# Shaping a nanobody against a Nudix hydrolase domain

The nanobody covers the end of a helix near the target's C-terminus, the tail that follows it, and neighboring strands and loops. This surface mixes leucines, exposed backbone and charged side chains. The target is a Nudix hydrolase domain-containing protein from the Parcubacteria group.

Target sequence: MSLRHAAAIIIRDQKVLLIKRSDQEDSEPNKWCAPNETLKEGERPADGVVRGVKEELAMRFTIEKQLLDHAYQEHTTFVFVGTADGDIVPALDEVSEYGWFSYGDAKQLVFAYDYDKVIENLHTLGLIEN

Starting nanobody: DVQLQASGGGSVQAGGSLRLSCVASQNISIFETMGWYRQVPGSQRERVALIFGESTYYAGSVEGRFTISRDNAKNSIYLQMNNLKPEDSAVYYCRAYRDSIYWGQGTQVTVSS

The predicted pose of the binder on its target:
Amino acid sequence: MSLRHAAAIIIRDQKVLLIKRSDQEDSEPNKWCAPNETLKEGERPADGVVRGVKEELAMRFTIEKQLLDHAYQEHTTFVFVGTADGDIVPALDEVSEYGWFSYGDAKQLVFAYDYDKVIENLHTLGLIEN
Amino acid sequence: DVQLQASGGGSVQAGGSLRLSCVASQNISIFETMGWYRQVPGSQRERVALIFGESTYYAGSVEGRFTISRDNAKNSIYLQMNNLKPEDSAVYYCRAYRDSIYWGQGTQVTVSS
Repeated sequence: MSLRHAAAIIIRDQKVLLIKRSDQEDSEPNKWCAPNETLKEGERPADGVVRGVKEELAMRFTIEKQLLDHAYQEHTTFVFVGTADGDIVPALDEVSEYGWFSYGDAKQLVFAYDYDKVIENLHTLGLIEN
Repeated sequence: DVQLQASGGGSVQAGGSLRLSCVASQNISIFETMGWYRQVPGSQRERVALIFGESTYYAGSVEGRFTISRDNAKNSIYLQMNNLKPEDSAVYYCRAYRDSIYWGQGTQVTVSS
């Protein structure tokens, strides 16, 4: 299993798109995170995040900038900010719920994999607000 | 220590324009974000405009009327405010972030009807 992952930060109107992990997930079920994907061996993080958003949400993700990597235990997640086109069609075996969250609303969620630290960084940068 | 000096506020009639400037004591390329916030008494400070990398973000209420820009050679960011409205009246602050958040002194903008 790869220890490398990529996450998509999709921002609209100072809110971020978050997903709730399905109750069928082996790890951290029913917790919130950004759309993310485990990288394949040799896969570039930028390619993996675009693939992951397509597979999880049926959207086309266009990268604008990379943020600091997110570390959780021995795992590294490469984090990208960008835009996404298309209607959201969640892959229900992986994603049970989704929404657009302000910083204040996001702080009330229970996060997988320390993604609350990712949310705090977005607010510190000024990308999302209350 | 980083210092930010904001200027360019003043009084203007509705429909007028103002340009705010913020000069940093250090090379502004070191900051991850720089931006403009505003505050009306009794309210929280709200984000007006933000530069992050090559991208710019605006509050919905100012989009199309305000333009944030930067000039690295002058260590400055600007806020061009066009078609000003009374609801734009506030104290405007510049903000920079790298390892810490830095705020400039406020500059008052007053728009009369």

All structures and effects described here come from computation, not from experiment. Each step makes one change to the parent sequence, meaning the best design so far. Residues are numbered sequentially along each chain, not by an antibody scheme.

## 1. p.Ser55Ala

Q: Ser55, in the binder's CDR2 loop, hydrogen-bonds to target Glu64. What does p.Ser55Ala do?

A: It is expected to enhance affinity, and Ala55 joins the parent sequence. Alanine loses the bond and only grazes Glu64, so the bond appears dispensable, though the contacts do not explain the gain.

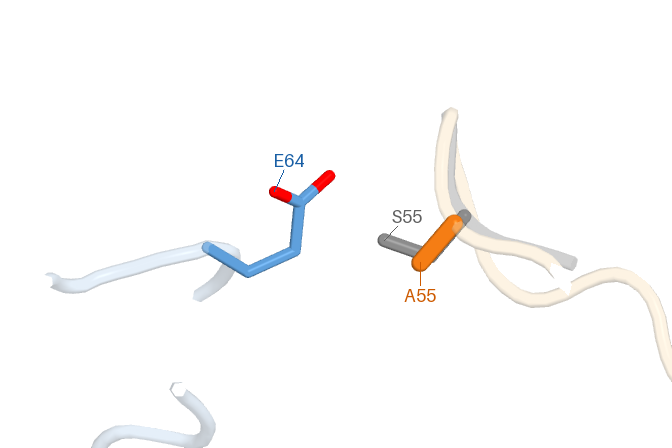
The p.Ser55Ala change beside target Glu64, with the old side chain gray, the new one orange and the target blue. The close-ups each come from a single predicted structure, whose polar contacts are dashed; the discussion ignores those that don't recur across predictions.

## 2. p.Glu32Ile

Q: Glu32 in CDR1 rests against target Leu125. How does the hydrophobic replacement p.Glu32Ile fare?

A: It is expected to reduce affinity sharply and is dropped. No reliable binding arrangement emerges. A branched, nonpolar side chain may suit this spot poorly despite the nearby leucine.

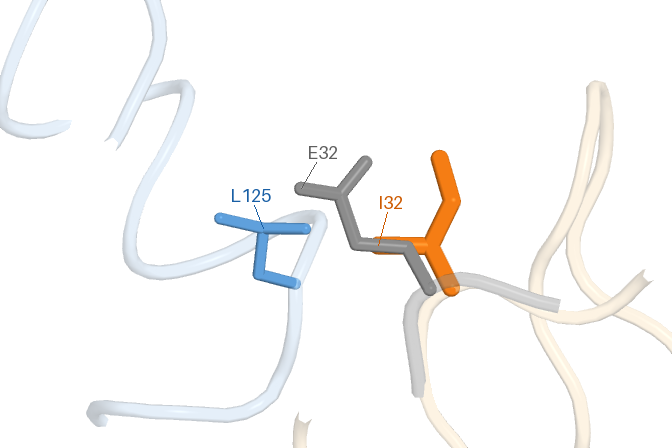
The p.Glu32Ile change beside target Leu125.

## 3. p.Arg95Phe

Q: Arg95 in CDR3 hydrogen-bonds to the backbone of target Thr124. What follows from p.Arg95Phe?

A: A large reduction in affinity is expected, so Arg95 stays. The complex cannot be modelled with confidence, plausibly because phenylalanine has no hydrogen-bond donor to offer the helix end.

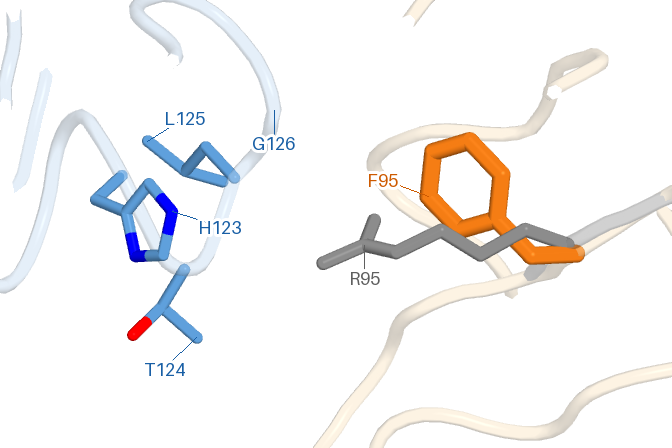
The p.Arg95Phe variant laid onto the parent's pose, with target His123 through Gly126.

## 4. p.Phe52Gln

Q: Phe52 in CDR2 lies against target Lys65, Leu67, Val81 and Leu127. What is the effect of p.Phe52Gln?

A: The change is expected to reduce affinity greatly and is discarded. The binder's placement becomes uncertain. A polar amide is probably a poor partner for this largely hydrophobic patch.

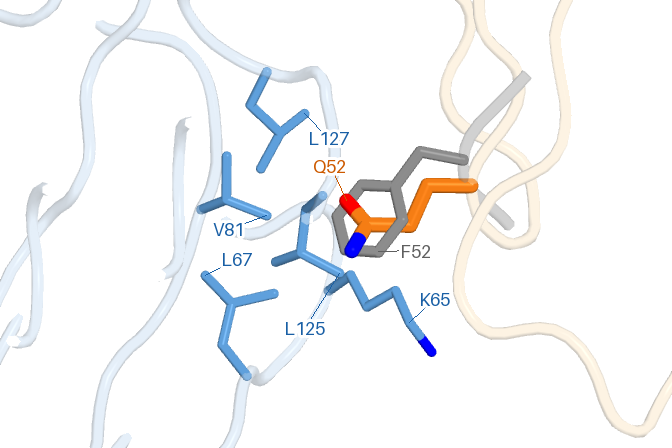
The p.Phe52Gln change with target Lys65, Leu67, Val81, Leu125 and Leu127.

## 5. p.Phe52Asp

Q: The target patch under binder Phe52 includes positively charged Lys65. What happens when p.Phe52Asp adds a negative charge?

A: Expected affinity falls steeply, and the parent sequence stands. No dependable pose is found. Burying a carboxylate among nonpolar groups likely costs more than attraction to lysine could repay.

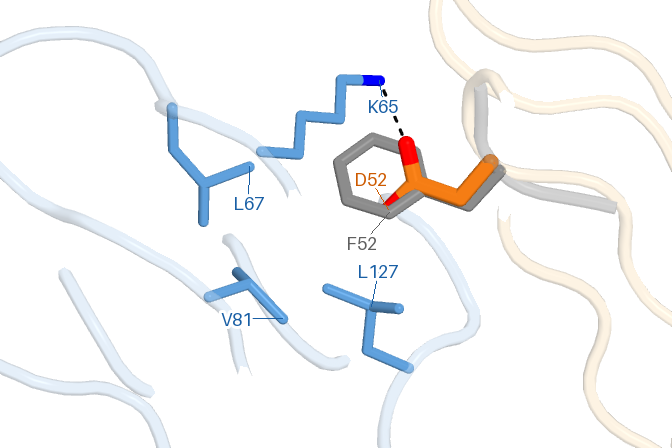
The p.Phe52Asp change with target Lys65, Leu67, Val81 and Leu127.

## 6. p.Glu32Lys

Q: Binder Glu32 touches target Leu125. What does reversing its charge with p.Glu32Lys do?

A: It is expected to leave affinity about the same, so Glu32 is retained. Lysine also touches Leu125, suggesting that a long, flexible side chain with either charge can serve.

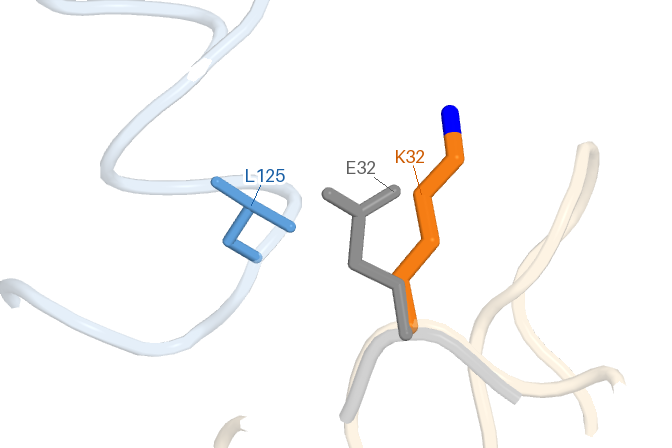
The p.Glu32Lys change beside target Leu125.

## 7. p.Leu50Glu

Q: Leu50 in CDR2 sits against Gly126 and Leu127, just past the target's helix. How does p.Leu50Glu fare?

A: It is expected to reduce affinity severely and is set aside. The model settles on no trustworthy complex, perhaps because glutamate must shed water without gaining a charged partner.

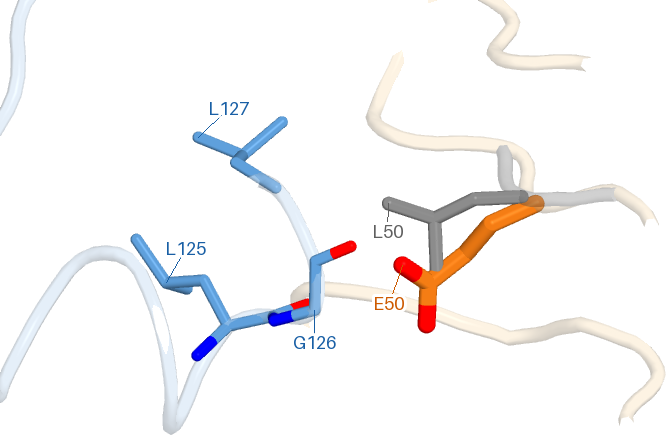
The p.Leu50Glu variant overlaid on the parent's pose, with target Leu125, Gly126 and Leu127.

## 8. p.Thr33Gln

Q: Thr33 in CDR1 nestles against target Leu125 and hydrogen-bonds to its backbone. What comes of p.Thr33Gln?

A: Much lower affinity is expected, and Thr33 stays. The binding geometry is unresolved. Glutamine can form hydrogen bonds, but is probably too long to make this one.

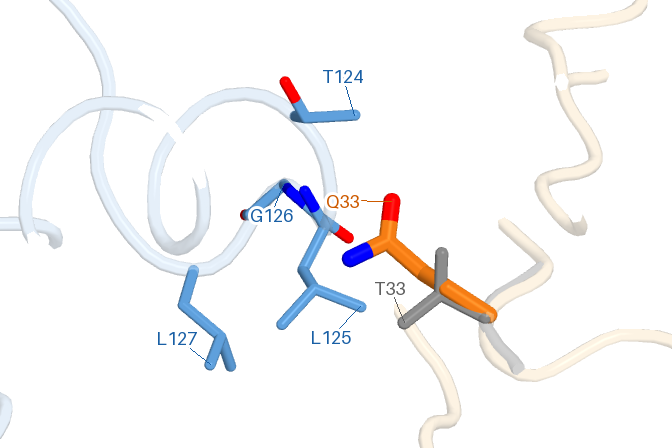
The p.Thr33Gln variant laid onto the parent's pose, with target Thr124 through Leu127.

## 9. p.Leu50Arg

Q: Binder Leu50 contacts target Gly126 and Leu127. What does a positive charge, introduced by p.Leu50Arg, do here?

A: This change is expected to reduce affinity greatly and is not kept. No reliable pose emerges. With both charges disfavored, the position seems to need a compact nonpolar residue.

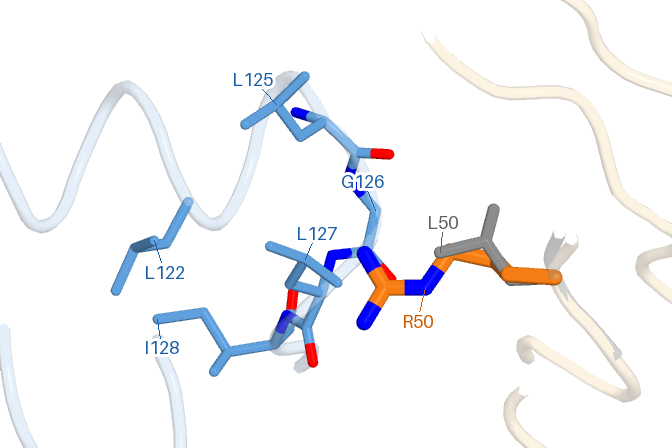
The p.Leu50Arg variant overlaid on the parent's pose, with target Leu122 and Leu125 through Ile128.

## 10. p.Ile101Arg

Q: Ile101 in CDR3 only brushes target Thr124. What is the effect of p.Ile101Arg?

A: A steep reduction in affinity is expected, so Ile101 remains. The binder cannot be placed confidently. So slight a contact does not explain the loss, though isoleucine might support the shape of CDR3.

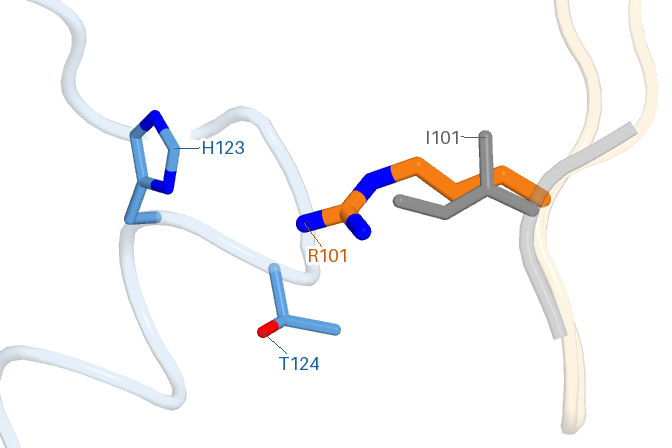
The p.Ile101Arg change with target His123 and Thr124.

## 11. p.Ile28Thr

Q: Ile28 in CDR1 makes no consistent contact with the target. What does p.Ile28Thr do?

A: It is expected to enhance affinity, and Thr28 is carried forward alongside Ala55. Threonine has no lasting target contact either, leaving the gain unexplained. An indirect effect on the loop is possible.

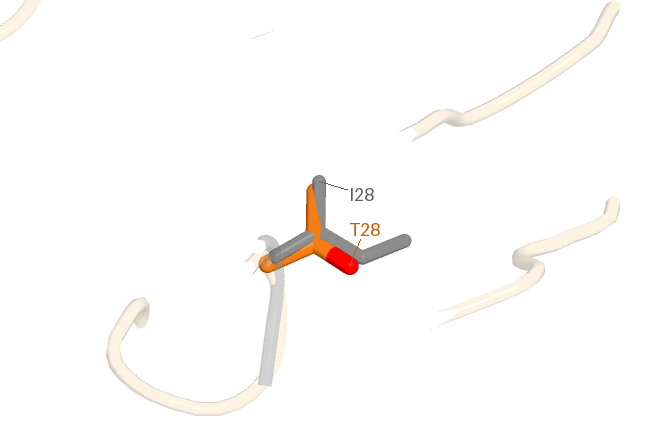
The p.Ile28Thr change, with no target residue near enough to draw.

## 12. p.Thr33Val

Q: Binder Thr33 both touches target Leu125 and bonds to its backbone. What happens when p.Thr33Val swaps the hydroxyl for a methyl group?

A: The swap is expected to reduce affinity sharply and is dropped. Valine still touches Leu125 but loses the hydrogen bond. Since the two side chains are similar in shape, that bond is the likely difference.

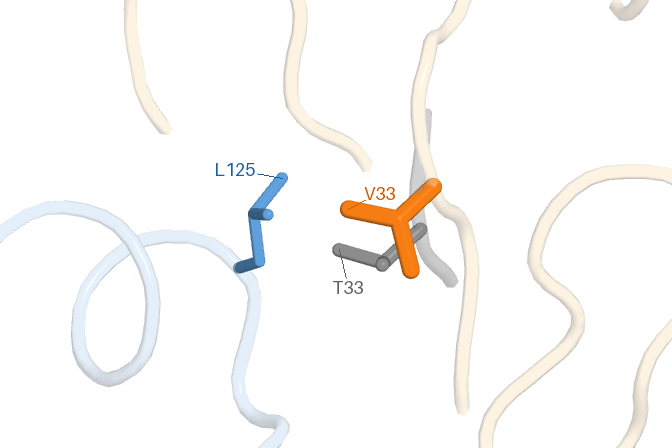
The p.Thr33Val change beside target Leu125.

## 13. p.Phe52Ala

Q: The ring of binder Phe52 covers target Lys65, Leu67, Val81 and Leu127. How does p.Phe52Ala fare?

A: Expected affinity is greatly reduced, and the parent sequence is unchanged. Alanine keeps only a glancing contact with Lys65. Though nonpolar, it is apparently too small to cover the patch.

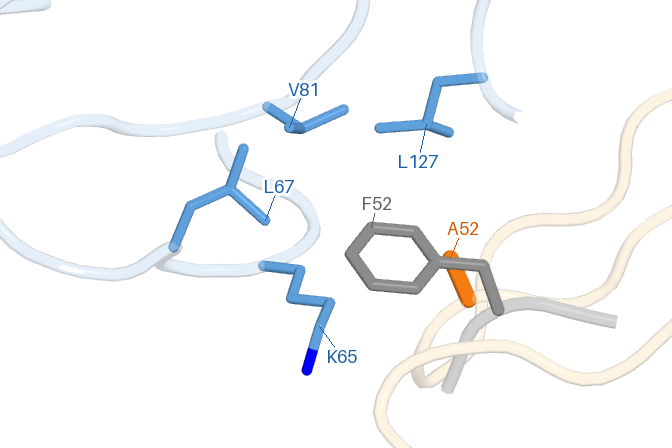
The p.Phe52Ala change with target Lys65, Leu67, Val81 and Leu127.

## 14. p.Tyr97Pro

Q: Tyr97 in CDR3 leans on Thr124 and Leu125 of the target's helix. What follows from p.Tyr97Pro?

A: It is expected to reduce affinity severely, so Tyr97 stays. No convincing complex is predicted. Proline both removes the aromatic surface and constrains the backbone, and either could be responsible.

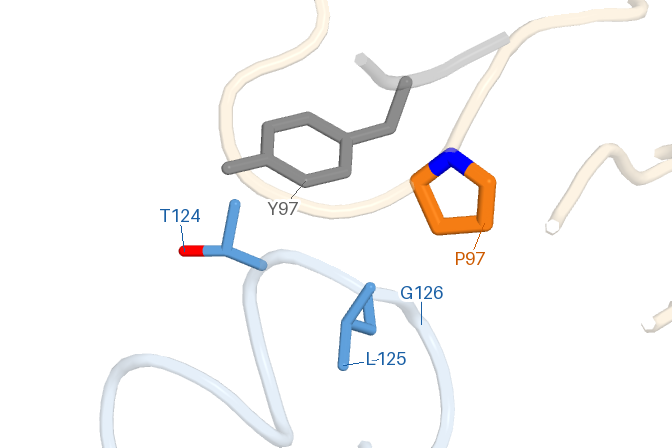
The p.Tyr97Pro variant laid onto the parent's pose, with target Thr124, Leu125 and Gly126.

## 15. p.Tyr57Lys

Q: In the parent sequence, Tyr57 of CDR2 touches target Leu127 and hydrogen-bonds to target Glu64. What does p.Tyr57Lys do?

A: Affinity is expected to hold roughly steady, and Tyr57 is retained. Lysine forms a salt bridge with Glu64, which may offset the loss of tyrosine's contacts.

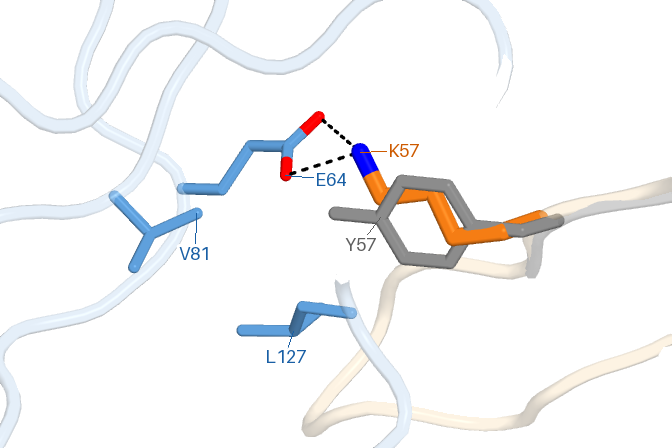
The p.Tyr57Lys change with target Glu64, Val81 and Leu127.

## 16. p.Phe52Leu

Q: Binder Phe52 meets target Lys65, Leu67, Val81 and Leu127. What is the effect of the aliphatic replacement p.Phe52Leu?

A: It is expected to enhance affinity, and Leu52 enters the parent sequence. Leucine keeps all those contacts except Val81. Binder Ala55 now rests against target Glu64, and binder Tyr57 reaches target Ile11. A somewhat smaller hydrophobic residue may let CDR2 settle closer.

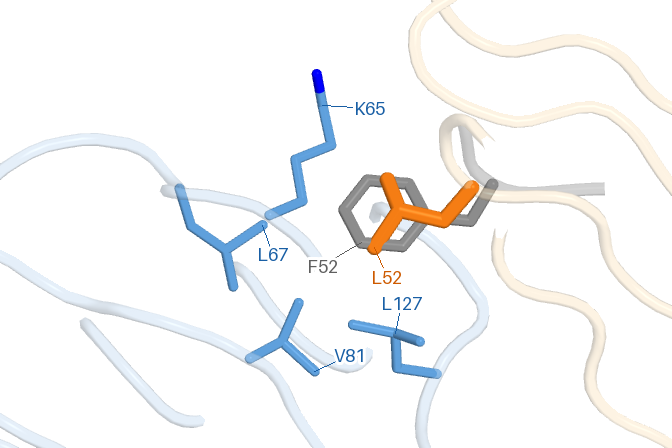
The p.Phe52Leu change with target Lys65, Leu67, Val81 and Leu127.

## 17. p.Glu32Met

Q: Binder Glu32 still lies against target Leu125. How does the flexible, uncharged replacement p.Glu32Met fare?

A: It is expected to reduce affinity and is not adopted. Methionine touches target Lys65 as well as Leu125, but binder Arg47 loses its hydrogen bond to the backbone of target Leu127. Together with the isoleucine and lysine results, this suggests that position 32 prefers a charged tip.

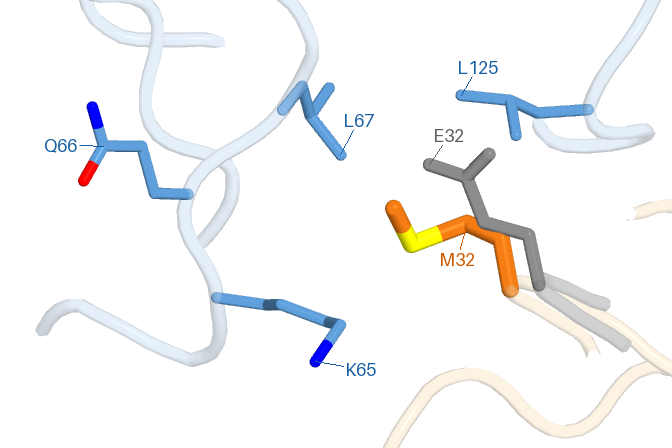
The p.Glu32Met change with target Lys65, Gln66, Leu67 and Leu125.

## 18. p.Thr33Ser

Q: Binder Thr33 presses against target Leu125 and bonds to its backbone. What happens when p.Thr33Ser removes the methyl group?

A: Little difference in affinity is expected, so Thr33 stays. Serine keeps the hydrogen bond but loses the packing, and binder Arg47 loses its bond to the backbone of target Leu127. The contrast with valine points to the hydroxyl as the key group.

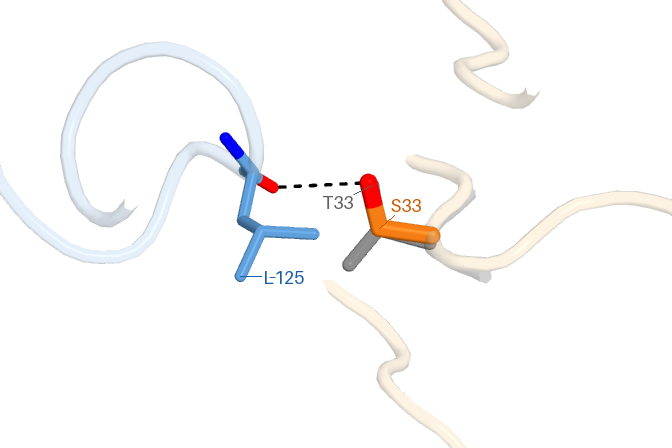
The p.Thr33Ser change beside target Leu125.

## What this target wants from a binder

The best design combines p.Ile28Thr, p.Phe52Leu and p.Ser55Ala, which together are expected to enhance affinity greatly over the starting nanobody.

Final sequence: DVQLQASGGGSVQAGGSLRLSCVASQNTSIFETMGWYRQVPGSQRERVALILGEATYYAGSVEGRFTISRDNAKNSIYLQMNNLKPEDSAVYYCRAYRDSIYWGQGTQVTVSS

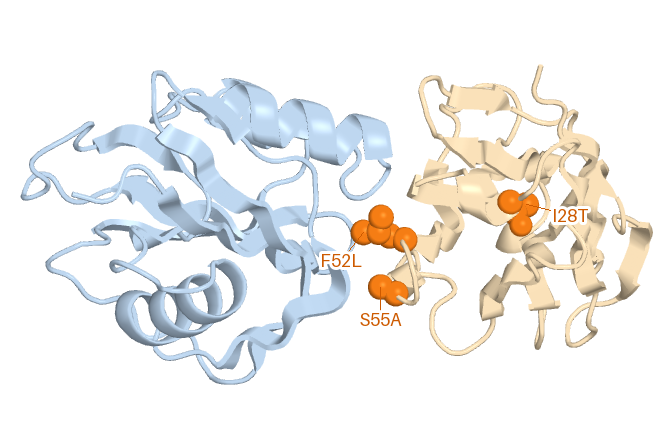
The final complex, with the target pale blue, the binder pale orange and the side chains that differ from the start as orange spheres.

The predictions favor hydrogen bonds to the backbone at the end of the target's helix. A small hydroxyl-bearing residue at binder position 33 reaches target Leu125, and binder Arg95 reaches target Thr124, with binder Tyr97 lying against both target residues. In the framework, Arg47 bonds to the backbone of target Gly126 and Leu127, Tyr37 to target Glu129, and the Gly60 backbone to target Asp13, although no step tests these.

They also favor leucine at binder positions 50 and 52, covering the nonpolar surface around target Leu67 and Leu127. Position 32 accepts glutamate or lysine, and position 57 tyrosine or lysine. Ala55 and Thr28 are preferred for reasons the contacts leave unclear.

The predictions disfavor charge at binder position 50, polar or tiny residues at 52, hydrophobic residues at 32, and longer or hydroxyl-free side chains at 33, as well as phenylalanine at 95, proline at 97 and arginine at 101.